The target is a type II toxin-antitoxin system HicA family toxin from Alphaproteobacteria: MNGREFIARVRKLARRNGIAVRFDRTRGKGSHGTLYYGERYTVVKDRRKSLKTGTLRGMCKQLGIDPDDL

The starting design is a nanobody: DVQLVESGGGLVNPGGSLRLSCAASGRTFSRYAMGWFRQAPGKEREFVVAISRYGFIDDAVSLEGRFTISRDNAKNTVYLQINSLRPEDTAVYYCASPGSNGGLQGNLASYYAYWGQGTLVTVSS

The nanobody's CDR2 loop faces a charged patch of the target that includes R40, K61, D66 and D69, while CDR3 lies near target N17 and I19. Numbering runs sequentially along each chain, without an antibody scheme. All structures here are computed, and every binding outcome is judged from those models rather than measured. Each variant mutates the best nanobody so far, called the reference, and is compared with it.

What does Q105F do? In CDR3, Q105 rests against target N17 and hydrogen-bonds to it. Predicted affinity is about the same, so the starting design remains the reference. F105 lies against target I65 and D66, while binder N101 replaces S100 and G102 in bonding to target N17. The gains and losses may cancel.

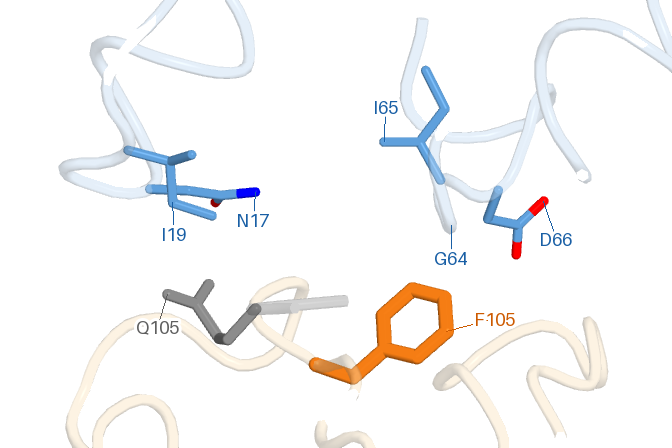
Q105F near target N17, I65 and D66, with the old side chain gray, the new one orange and target residues blue. The close-ups each come from a single predicted structure, whose polar contacts are dashed; only those that persist from model to model count as bonds in the text.

How does D58V fare? D58, in CDR2, forms a salt bridge with target R40. The variant is predicted to bind far more weakly, and the model cannot place it reliably. Valine has no charge to offer the arginine, a likely cause.

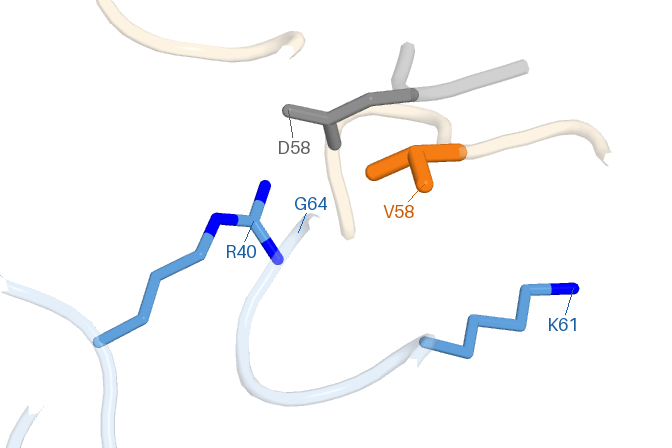
D58V beside target R40, K61 and G64.

What happens with S52R? This CDR2 serine sits against target D66 and hydrogen-bonds to it. Predicted affinity falls sharply, with no trustworthy pose. Although arginine complements aspartate in charge, it may be too long for this space.

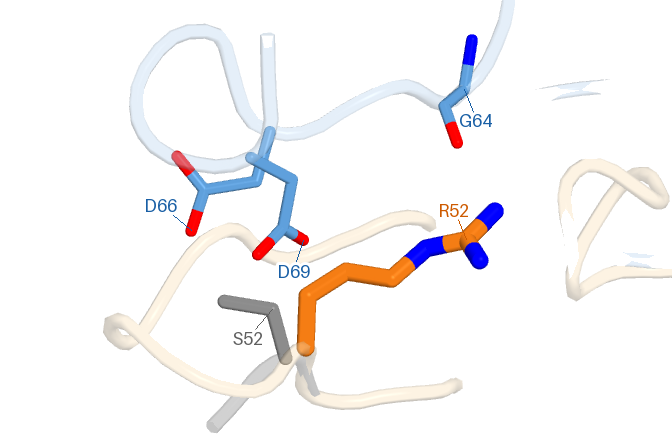
S52R, laid onto the reference pose, near target G64, D66 and D69.

What about Y54D+D58A? In CDR2, Y54 lies across target D66, D68 and D69, and D58 pairs with target R40. This is a much poorer predicted binder, and its placement is uncertain. Putting an acid among acids and removing a salt bridge could each be responsible.

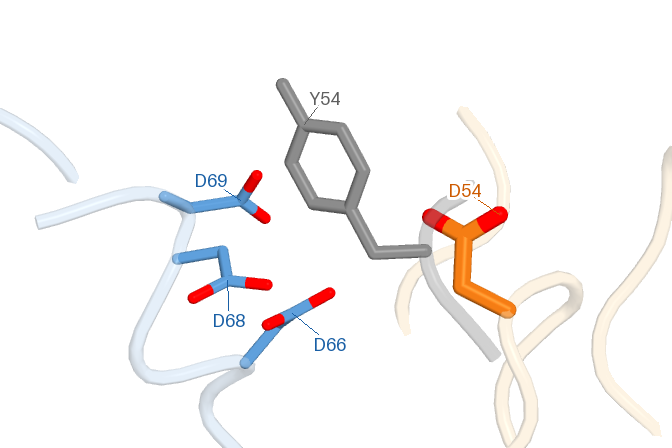
Y54D beside target D66, D68 and D69.

How does F56W+L104R compare? F56 of CDR2 nestles against target K61, I65, D66 and P67, while L104 of CDR3 makes a backbone hydrogen bond with target N17. The pair is predicted to weaken binding greatly, and no dependable complex emerges. Either larger side chain might crowd the interface.

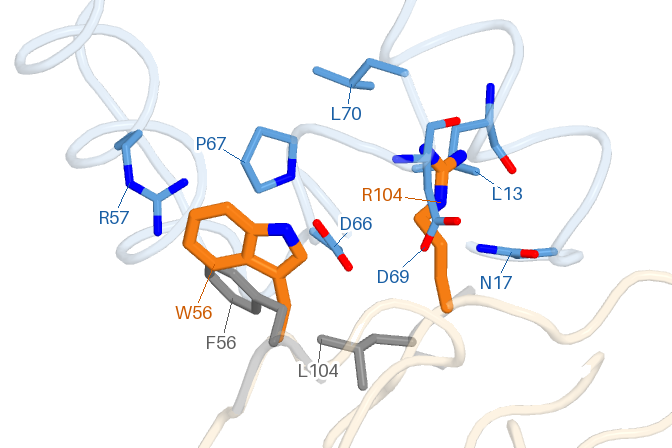
F56W+L104R, laid onto the reference pose, with target N17, D66 and P67 among the neighbors.

What follows from R53N+F56T? R53 of CDR2 forms a salt bridge with target D69 but also sits near the like-charged target R16; F56 covers the stretch around target P67. The variant is predicted to bind much worse, without a settled pose. Losing the charge pair or the ring may outweigh any relief from repulsion.

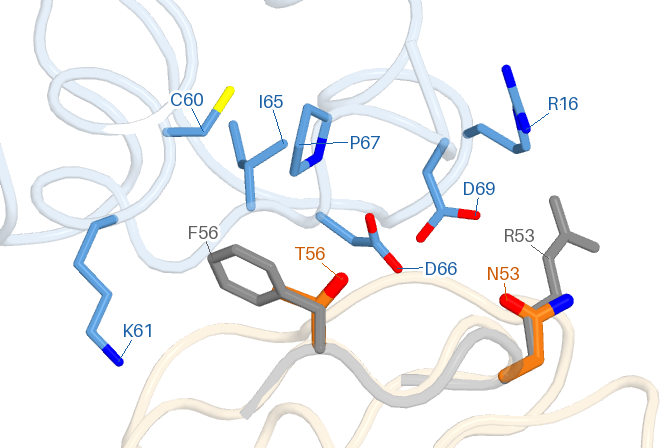
R53N+F56T, laid onto the reference pose, near target R16, K61, P67 and D69.

What does D58L bring? Leucine replaces the aspartate paired with target R40. Predicted affinity drops steeply, and the model finds no convincing arrangement. Valine, leucine and alanine all lack the negative charge, which points to the salt bridge as important.

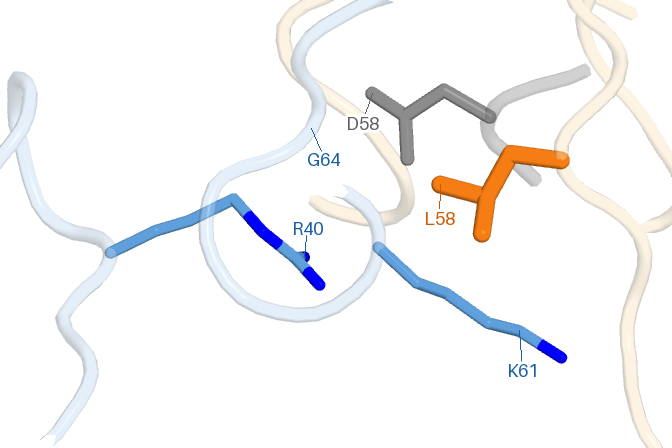
D58L beside target R40, K61 and G64.

What is the effect of N107F? N107, in CDR3, leans on target R40. The result is a far poorer predicted binder whose position is unresolved. A bulky ring might disturb the arginine or the loop, though no contacts are available to confirm this.

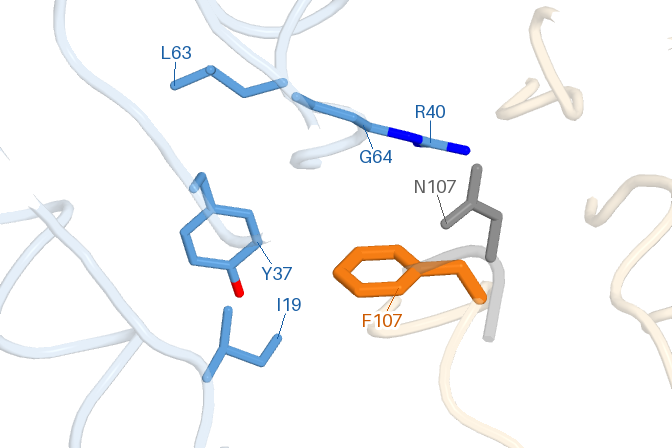
N107F near target I19, Y37 and R40.

How does G103Y+Y111N turn out? In CDR3, G103 only grazes target N17 and D69, and Y111 rests on target I19. This variant is predicted to bind more tightly and becomes the reference. Y103 lies against target L13 and D69 and hydrogen-bonds to target R16, while N111 only skims target G18 and I19. Binder N101 gains bonds to target R16 and N17, though binder Y54 loses some packing. Tyrosine plausibly fills empty space, but neither mutation can be credited alone.

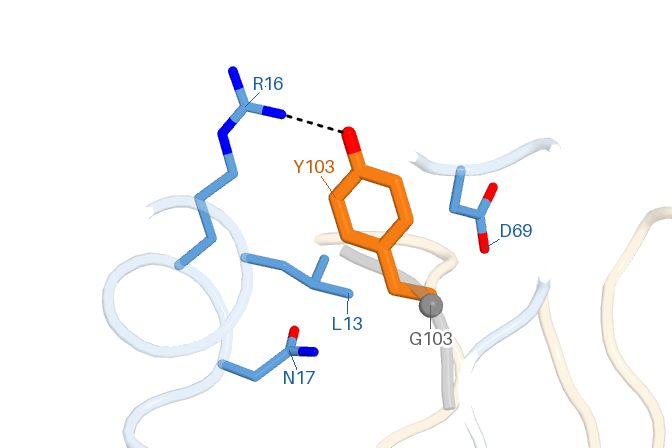
G103Y among target L13, R16, N17 and D69.

What comes of F56S+L104N? F56 contacts target K61 and I65 through P67, and L104 bonds through its backbone to target N17. The variant is predicted to bind far more weakly, with no reliable placement. Both mutations trade hydrophobic side chains for smaller polar ones, so lost packing at either could be the cause.

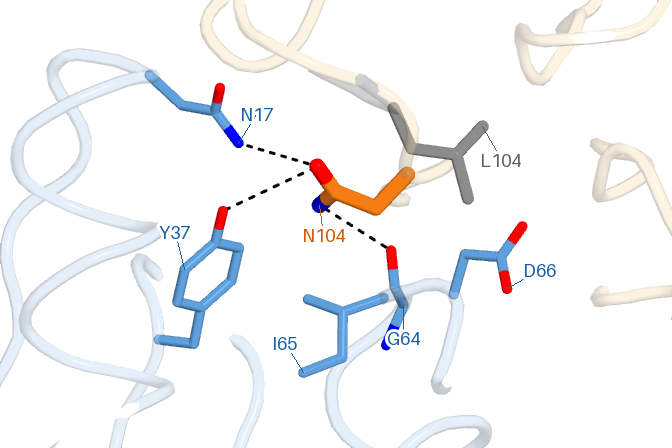
L104N near target N17, I65 and D66.

Where does D59E lead? D59 of CDR2 makes a salt bridge with target K61. Predicted affinity barely moves, and the reference stands. E59 keeps the charge but holds no steady contact with the target, suggesting that this bridge contributes little.

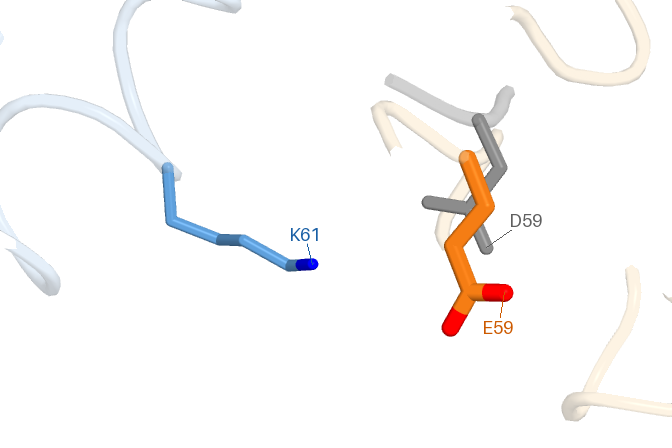
D59E beside target K61.

What happens with Y103G+Q105F? Y103 touches target L13, R16 and D69, and Q105 hydrogen-bonds to target N17. Predicted affinity falls a long way, and the pose is uncertain. Losing the tyrosine's contacts may matter, yet this variant differs from the earlier Q105F variant only by Y111N, so position 111 may also play a part.

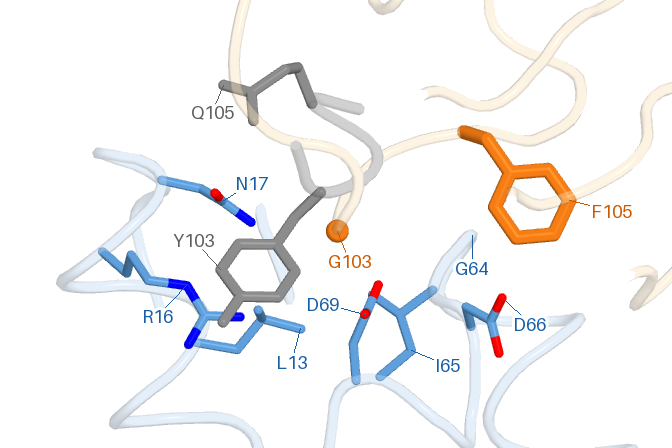
Y103G+Q105F near target L13, R16, N17 and D69.

And Q105F alone, on the present reference? It removes the glutamine that bonds to target N17. The mutation is predicted to weaken binding severely, leaving no credible pose. It was neutral in the starting design, so its effect seems to depend on the rest of CDR3, in a way the contacts do not explain.

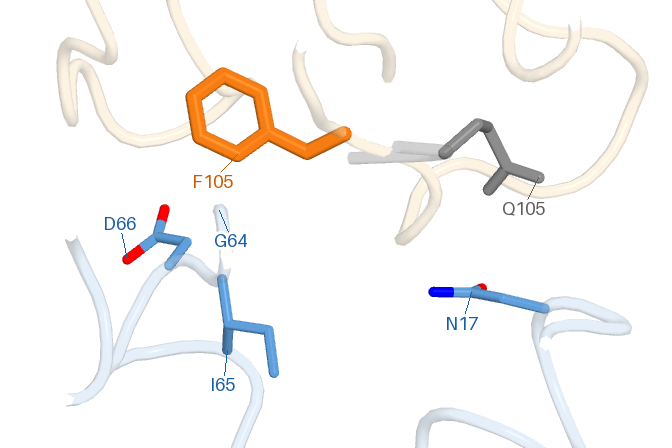
Q105F beside target N17, G64, I65 and D66.

How does S52K+R53H perform? S52 hydrogen-bonds to target D66, and R53 pairs with target D69. The variant is predicted to bind far worse and cannot be positioned with confidence. Lysine may be too long, as arginine seemed to be, and mostly neutral histidine is a poor partner for a salt bridge; their effects cannot be separated.

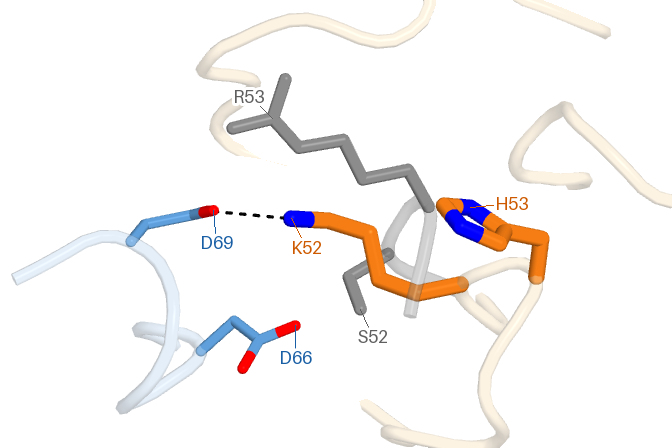
S52K+R53H beside target D66 and D69.

What does G106N change? G106, in CDR3, just brushes target I19. Predicted affinity rises, and this variant becomes the reference. N106 settles against target Y37 and R40, hydrogen-bonding to R40 and to the backbone of Y37. Binder Y103, L108 and N111 also gain contacts around target N17 and I19. A small amide probably suits this spot because it can both donate and accept hydrogen bonds.

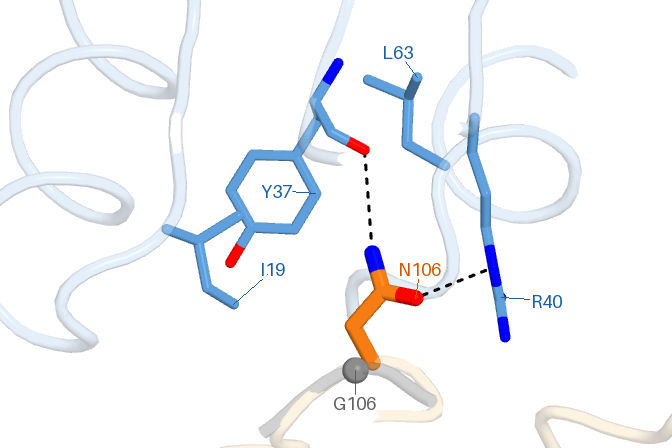
G106N near target I19, Y37, R40 and L63.

What does Q105Y do? Q105 still hydrogen-bonds to target N17. The variant is a much poorer predicted binder, with no well-defined pose. As with phenylalanine, the altered CDR3 may no longer accommodate a ring here.

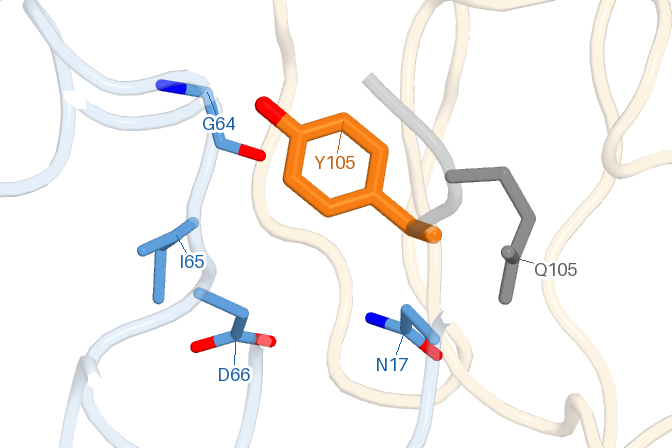
Q105Y, laid onto the reference pose, near target N17, G64, I65 and D66.

Which design comes out best? The nanobody carrying G103Y+G106N+Y111N is predicted to bind far better than the start, though its modelled interface is only moderately confident: DVQLVESGGGLVNPGGSLRLSCAASGRTFSRYAMGWFRQAPGKEREFVVAISRYGFIDDAVSLEGRFTISRDNAKNTVYLQINSLRPEDTAVYYCASPGSNGYLQNNLASNYAYWGQGTLVTVSS

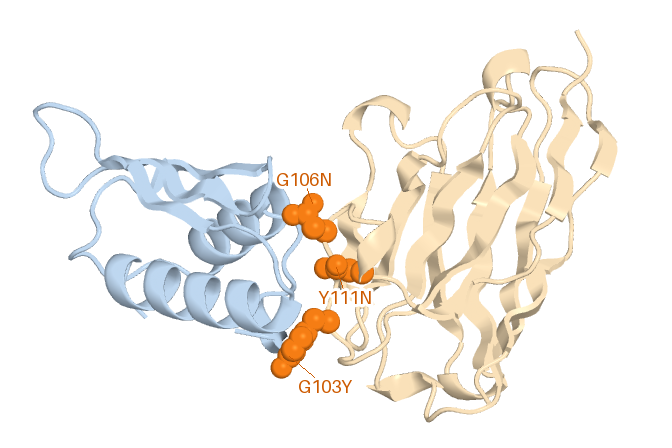
The final complex, with the target pale blue, the binder pale orange and side chains that differ from the start as orange spheres.

What does this target want from a binder? In CDR2, the predictions favor an acid at 58 for target R40 and a small polar residue at 52 for target D66. They also support keeping R53, Y54 and F56 against the target's stretch from K61 to D69, although these were changed only in pairs. Position 59 accepts either acid.

In CDR3, the predictions favor asparagine at 106 for target Y37 and R40, and tyrosine at 103, tested together with N111, against target L13 and R16. Binder N101, Q105 and the backbone of L104 supply hydrogen bonds to target N17. The models argue against hydrophobic residues at 58, long basic ones at 52, phenylalanine at 107, and aromatic rings at 105 once CDR3 has been altered. Both predicted gains include a side chain added where a glycine hardly reached the target, while the established contacts were largely kept.